# A nanobody against a fungal cytochrome b5 domain

The target, from a fungal cytochrome b5 heme-binding domain-containing protein: MVPPTTTKPPPKPSAKRGKVMLAPGHGPLDWANLKKSGQDLRGVDTLLRVTPSMLKEHRTRDDAWSAFNGKVYNVTSYLPYHPGGEKELMRVAGRDGSKLFALTHAWVNLDYMLDACLIGFLVPEP

The starting binder, a nanobody (VHH): QVQLVESGGGSVQAGGSLRLSCAASGVTSSLNIMGWFRQAPGKQREFVAAIDLGSGSTYYADSVKGRFTITRDNAKNTMYLQMDSLKPEDTAVYYCNALSYLGDGGTPEYWGQGTQVTVSS

Co-folded model of the target and the binder:
Amino acid sequence: MVPPTTTKPPPKPSAKRGKVMLAPGHGPLDWANLKKSGQDLRGVDTLLRVTPSMLKEHRTRDDAWSAFNGKVYNVTSYLPYHPGGEKELMRVAGRDGSKLFALTHAWVNLDYMLDACLIGFLVPEP
Amino acid sequence: QVQLVESGGGSVQAGGSLRLSCAASGVTSSLNIMGWFRQAPGKQREFVAAIDLGSGSTYYADSVKGRFTITRDNAKNTMYLQMDSLKPEDTAVYYCNALSYLGDGGTPEYWGQGTQVTVSS
């Protein structure tokens, strides 16, 4: 039997800020259901060879790509579902987000989470 | 440096099969993704298939899905493309491709010399 803890500090007013205020219908199950729905989350007809210059062209909230460990994803549809919020993910829109991701999301299986969003592979400029 | 050598190309009639091989040599421990591209005369090079060497995940162009299978043999640093139900539209030079991700943003890219696949009616 675990001993009871004595008391917890009062909840801080900001404890519910950012992270818990995802719009209704944007939890992890909702993302999984969207991926299975057949809706086009990629916006491309084939897997692309994506240069850093091409990646930079897709850095707005309505058209966001990012690269993680050499794979390029269209993250636009994922933004509302990201547990850290849209602003955190937008920090790497249009760029290689691998270093930031490794520091903050080491436990996330990207191949599973973003599998339906894969659009190509990061390659060197010609 | 990484060197890629393709083999297994040739001529086959429509409906037939070929198996392409790509042997990688050199400093291969940093390779992240290997794959196949193809280029028909007068067309742009297009993606065919890829395999993530860490996870084993495979990726295919829609035009080949269900007909082509990419695999690897880690013991031999060799990647294979099994091509079944071949069509004249599959006629092209097939190139092995490999990418490294160095963790500092560098993504060195390597290409083989290409192998011709010809599918006749």

Numbering is sequential along each chain, not an antibody scheme. The site centers on target strand residues F121 and L122, with the nonpolar L47, L118, V123 and P124 in nearby loops. Target R49, K71 and D111 add charge. Binder I33, F47, A50, Y59 and L99 surround target F121, while binder F37, W111 and E109 meet target R49.

Every structure and binding outcome here comes from prediction, not measurement. Each mutant is built on, and compared with, the best design so far, called the incumbent.

## The surface around target F121 and L122

Y59N changes a CDR2 tyrosine that rests on target L47, L118 and F121. When it is modeled, the complex is destabilized. No reliable pose emerges, but asparagine is probably too small and polar to cover these hydrophobic side chains.

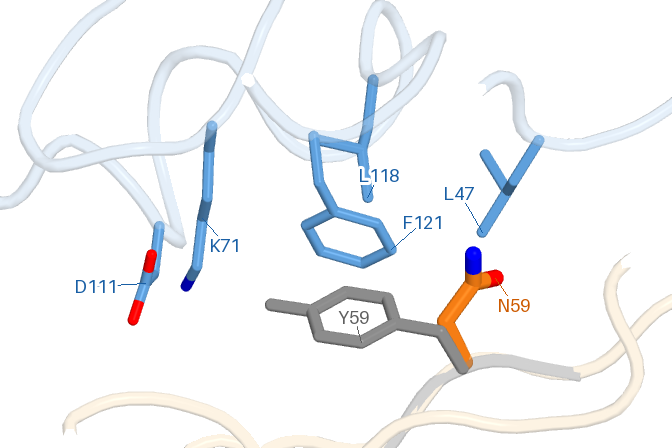
Y59N overlaid on the incumbent's pose, with the old side chain gray, the new one orange, and target L47, L118, F121 and their neighbors blue. Only one of the repeated predictions is pictured each time, with dashes for its possible hydrogen bonds; the description keeps to bonds found in a majority of the models.

D52S/Y101F alters binder D52, which forms a salt bridge with target K71 near the like-charged D111, and binder Y101, which touches target N69 and hydrogen-bonds to S98. The prediction classes this mutant as affinity-reducing. Its placement is uncertain, and either the lost charge or the lost hydroxyl could be responsible.

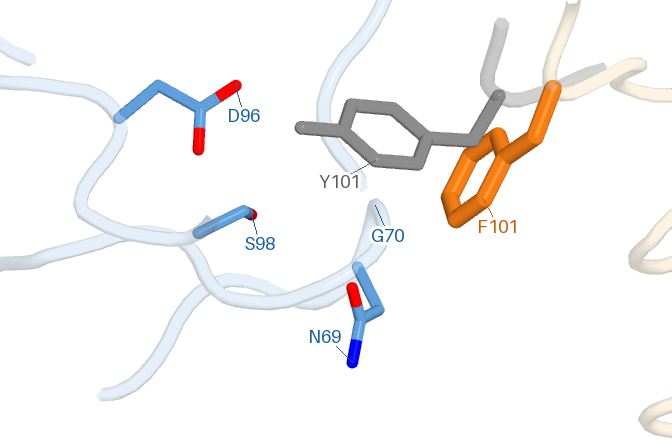
Y101F overlaid on the incumbent's pose, by target N69, G70, D96 and S98.

T107W replaces a CDR3 threonine lying against target L122. The complex is predicted to be looser than the incumbent's. The new contacts cannot be assigned, though the indole ring may be too bulky here.

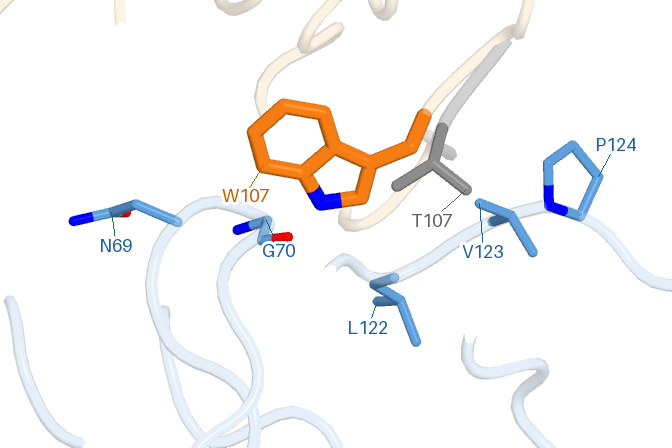
T107W overlaid on the incumbent's pose, by target L122, V123 and P124.

Y59W enlarges the binder ring that covers target L47, L118 and F121. Its computed effect on binding is unfavorable. There is no dependable pose to inspect, but an aromatic ring alone seems insufficient, so tyrosine's shape or hydroxyl may matter.

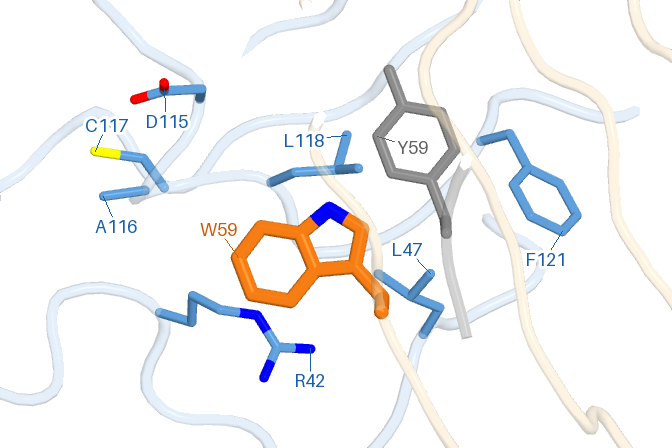
Y59W with target R42, L47, L118 and F121.

L99F/E109W changes two CDR3 residues: L99 touches target F121 and V123, and E109 pairs with target R49 while touching V123 and P124. Modeling gives a less stable complex, with no clear geometry. Crowding by either ring and loss of the salt bridge are plausible causes.

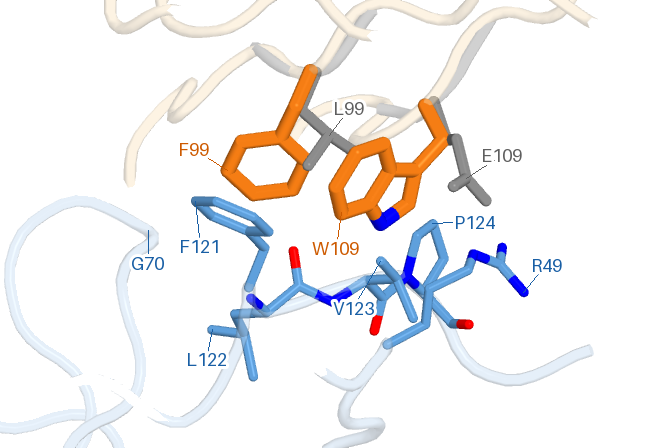
L99F/E109W overlaid on the incumbent's pose, by target R49, F121, V123 and P124.

Y59L/L99P replaces the binder tyrosine on target L47, L118 and F121, and the binder leucine on target F121 and V123. The mutant is predicted to reduce affinity, and its pose is unresolved. Leucine lacks the flat ring and proline may distort the base of CDR3, but the two effects cannot be separated.

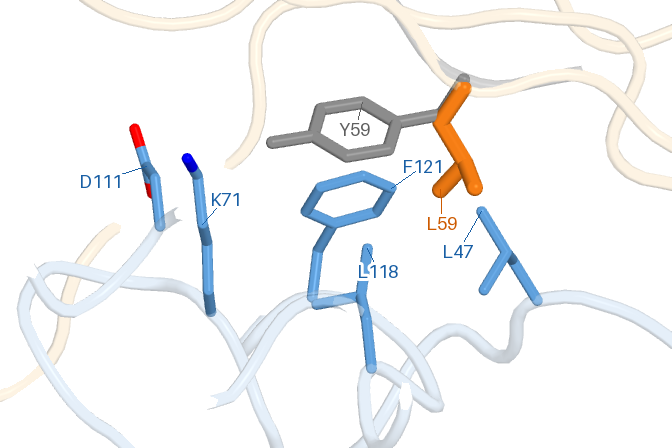
Y59L overlaid on the incumbent's pose, by target L47, L118 and F121.

Y59L/T107N makes the same change over target L47, L118 and F121, and swaps the threonine on target L122 for asparagine. The modeled complex is likely looser than the incumbent's, again without a trustworthy pose. Y59L is a shared suspect, although it is never tested alone.

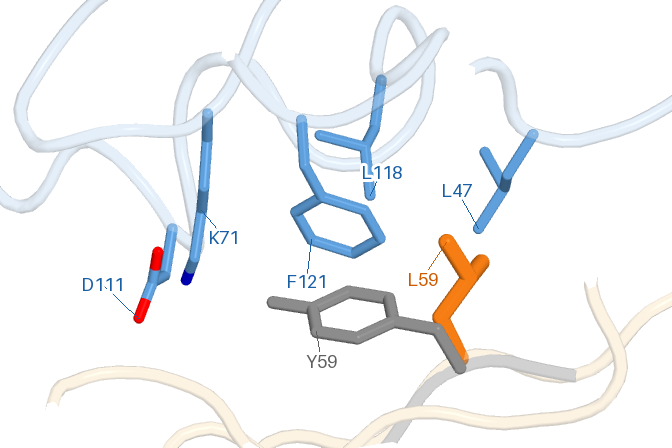
Y59L overlaid on the incumbent's pose, among target L47, K71, D111, L118 and F121.

A50R replaces a CDR2 alanine whose methyl group meets target F121. The predicted effect on binding is unfavorable, so the starting design remains the incumbent. The mutant cannot be placed reliably; a long, charged side chain presumably fits poorly against this ring.

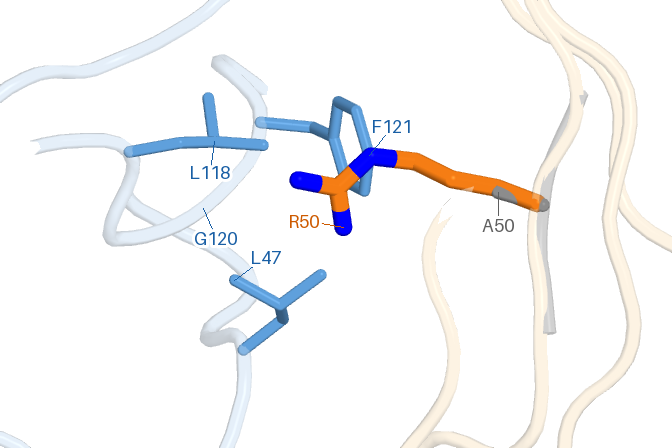
A50R overlaid on the incumbent's pose, by target L47, L118, G120 and F121.

## The polar contacts at target D111 and R49

S55N changes a CDR2 serine that hydrogen-bonds to target D111. When it is modeled, the complex is stabilized, and this mutant becomes the incumbent. Binder N55 bonds to the same aspartate. The amide may reach it at a better angle, but the contacts alone do not explain the gain.

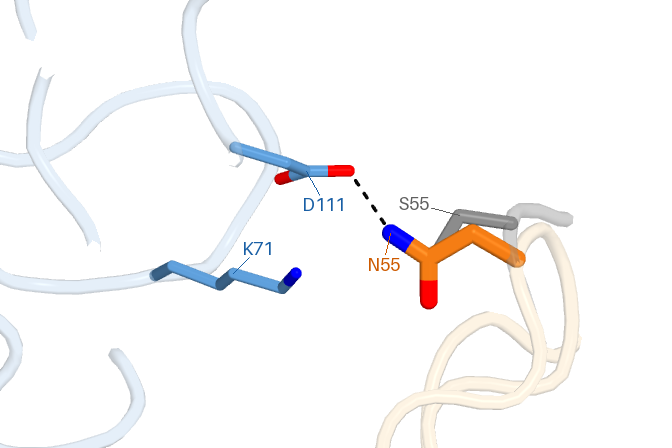
S55N with target K71 and D111.

E109I replaces the binder glutamate that pairs with target R49 and lies against V123 and P124. The prediction classes it as strongly affinity-reducing. No credible pose remains. Isoleucine offers nonpolar surface but cannot balance the arginine's charge, which probably accounts for some of the loss.

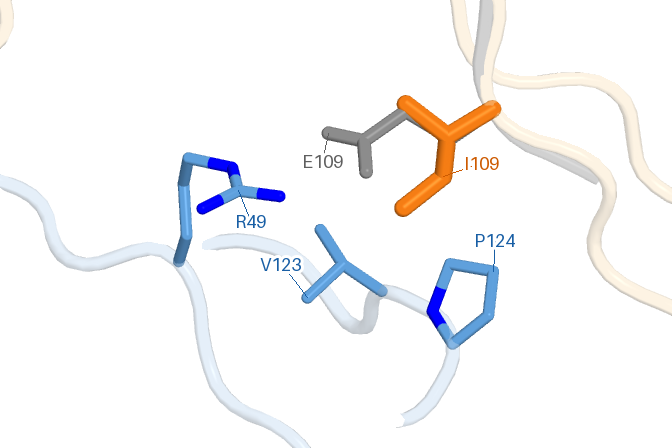
E109I overlaid on the incumbent's pose, by target R49, V123 and P124.

## The target's C-terminal stretch and the CDR2 contacts

T107L puts leucine in place of the binder threonine on target L122. The complex is predicted to be far tighter, and the new incumbent carries S55N/T107L. Binder L107 reaches target P52 and P124 as well as L122, suggesting that a medium-sized aliphatic group fills this nonpolar patch. Elsewhere, binder S57 gains a hydrogen bond to target D111, binder Y59 shifts its packing from target L47 to K71, and binder L99 leaves target F121.

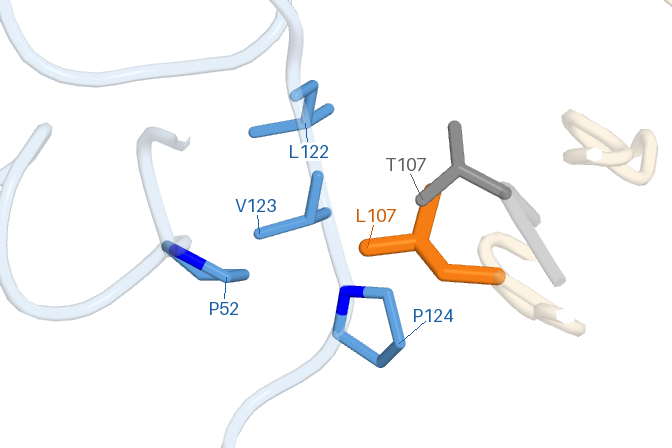
T107L with target P52, L122, V123 and P124.

E109D shortens the binder acid that now pairs with target R49 and touches P124. Its computed effect on binding is strongly unfavorable. Aspartate keeps both contacts, but binder S57 loses its bond to target D111, and binder Y101 loses the packing and backbone hydrogen bond it has with target L122 in the incumbent. New contacts, including one from binder N97 to target R49, apparently do not compensate. Holding the salt bridge with a shorter side chain may pull other contacts out of line.

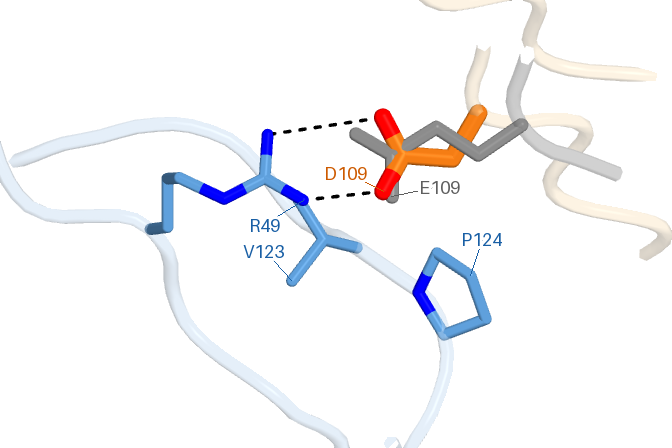
E109D with target R49, V123 and P124.

N55K/Y59W changes the CDR2 asparagine bonded to target D111 and the tyrosine on target K71, L118 and F121. In the model, the complex is greatly destabilized. The binder shifts, and its K55 only grazes target N109 and D111, although its W59 keeps the tyrosine's partners and adds target L47. An opposite charge evidently does not guarantee a salt bridge. Both changes may contribute, as Y59W also fares poorly alone in the starting design.

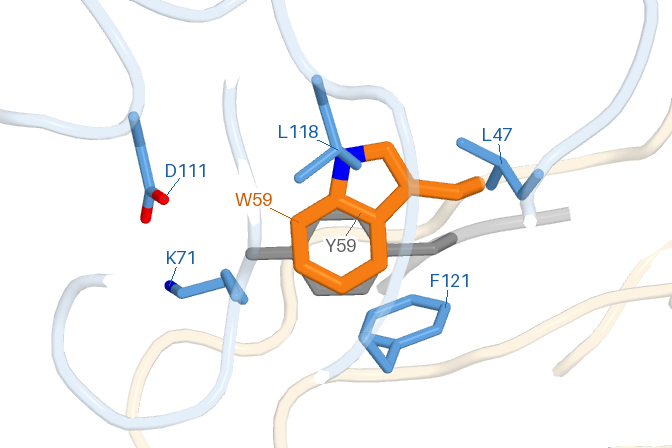
Y59W with target L47, K71, D111, L118 and F121.

S57N/L107I alters the binder serine bonded to target D111 and the binder leucine on target P52, L122 and P124. The mutant is predicted to enhance affinity, so the incumbent now carries N55, N57 and I107. Binder N57 keeps the hydrogen bond, while I107 retains leucine's partners and adds target V123. Isoleucine's branching may fit better, but neither change can be credited alone.

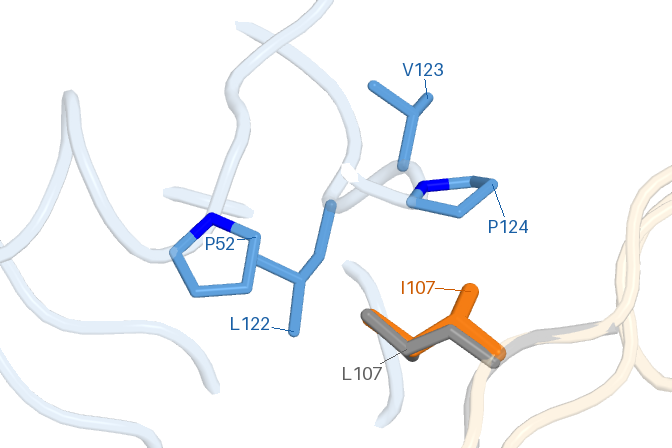
L107I with target P52, L122, V123 and P124.

A50G/I107F removes the binder methyl on target F121 and replaces the isoleucine on target P52, L122, V123 and P124. The complex is expected to be far looser than the incumbent's, and its geometry is uncertain. Glycine may leave a gap, or phenylalanine may be too large, as suspected for tryptophan at the same position.

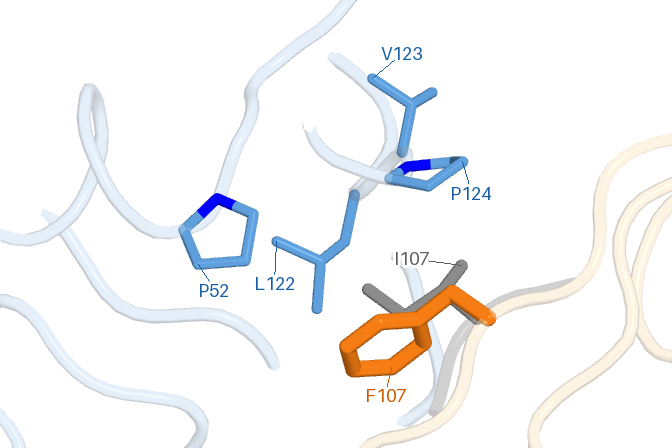
I107F overlaid on the incumbent's pose, by target P52, L122, V123 and P124.

## From the target's N69–G70 loop to L122

D52E/Y101R lengthens the binder acid paired with target K71 and replaces the binder tyrosine that lies on target G70 and L122 and bonds to the L122 backbone. The predicted effect on binding is unfavorable. Binder E52 keeps the salt bridge and stays close to target D111, while binder R101 turns to target N69 and pairs with D96. That new salt bridge may not repay the loss at L122, though D52E could also contribute.

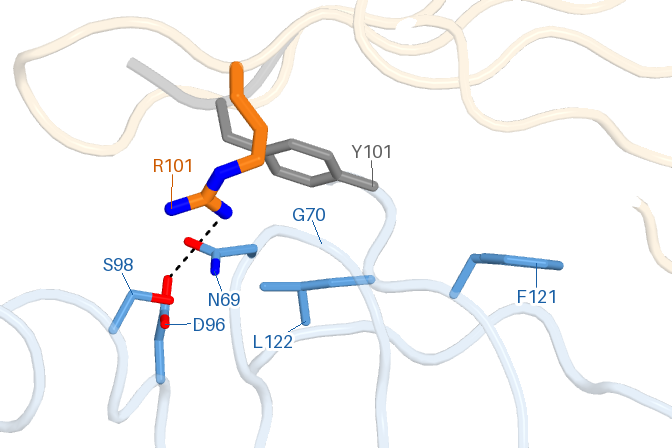
Y101R with target N69, G70, D96 and L122.

Y101I changes only that tyrosine, with its contacts to target G70 and L122. When it is modeled, the complex is greatly destabilized. No pose is reliable enough to read, but isoleucine has neither the ring's reach nor a hydroxyl for the target backbone, which is the likely cost.

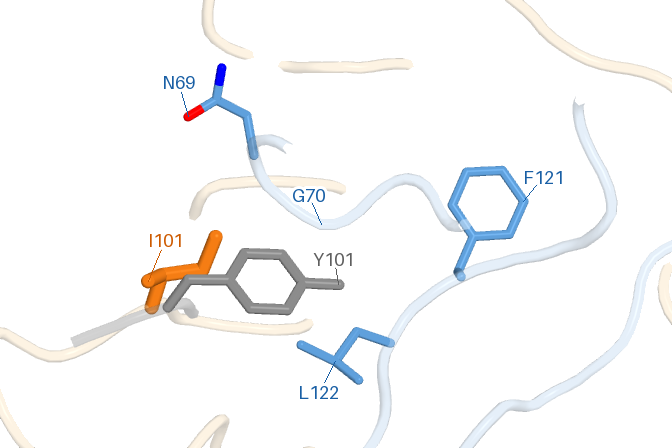
Y101I overlaid on the incumbent's pose, by target N69, G70, F121 and L122.

I107T restores threonine where the binder isoleucine touches target P52, L122, V123 and P124. The prediction classes it as strongly affinity-reducing. Threonine keeps target L122 and V123 but misses both prolines. Binder N57 and Y101 also lose their bonds to target D111 and L122, and binder F47 leaves target F121. Filling this patch therefore seems to steady the wider interface.

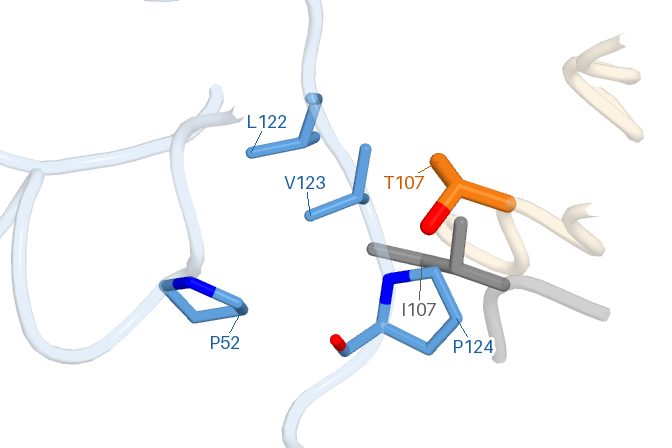
I107T with target P52, L122, V123 and P124.

## The whole interface

The best design carries S55N/S57N/T107I and is predicted to bind far better than the start, with a confidently modeled interface.

Its sequence: QVQLVESGGGSVQAGGSLRLSCAASGVTSSLNIMGWFRQAPGKQREFVAAIDLGNGNTYYADSVKGRFTITRDNAKNTMYLQMDSLKPEDTAVYYCNALSYLGDGGIPEYWGQGTQVTVSS

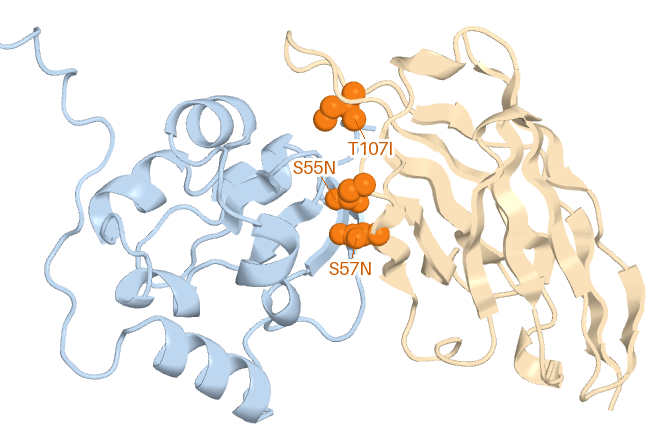
The final complex, with the target pale blue, the binder pale orange and the side chains of S55N/S57N/T107I as orange spheres.

The predictions most clearly favor a medium-sized aliphatic residue, isoleucine or leucine, at binder position 107, spanning target P52, L122 and P124. In the rest of CDR3 they favor tyrosine at 101, reaching the target's L122 backbone, and glutamate at 109, where length as well as charge seems to matter opposite target R49.

In CDR2 they favor a small alanine at 50 and tyrosine at 59 against target F121. Aspartate at 52 pairs with target K71, and neutral hydrogen-bond donors at 55 and 57 meet target D111. Asparagine has independent support at 55, whereas binder positions 52, 57 and 99 are varied only alongside other changes.

The predictions argue against threonine or tryptophan at binder 107, isoleucine at 101, aspartate or isoleucine at 109, arginine at 50, and asparagine or tryptophan at 59. They favor side chains sized to the surface they meet over added bulk or charge.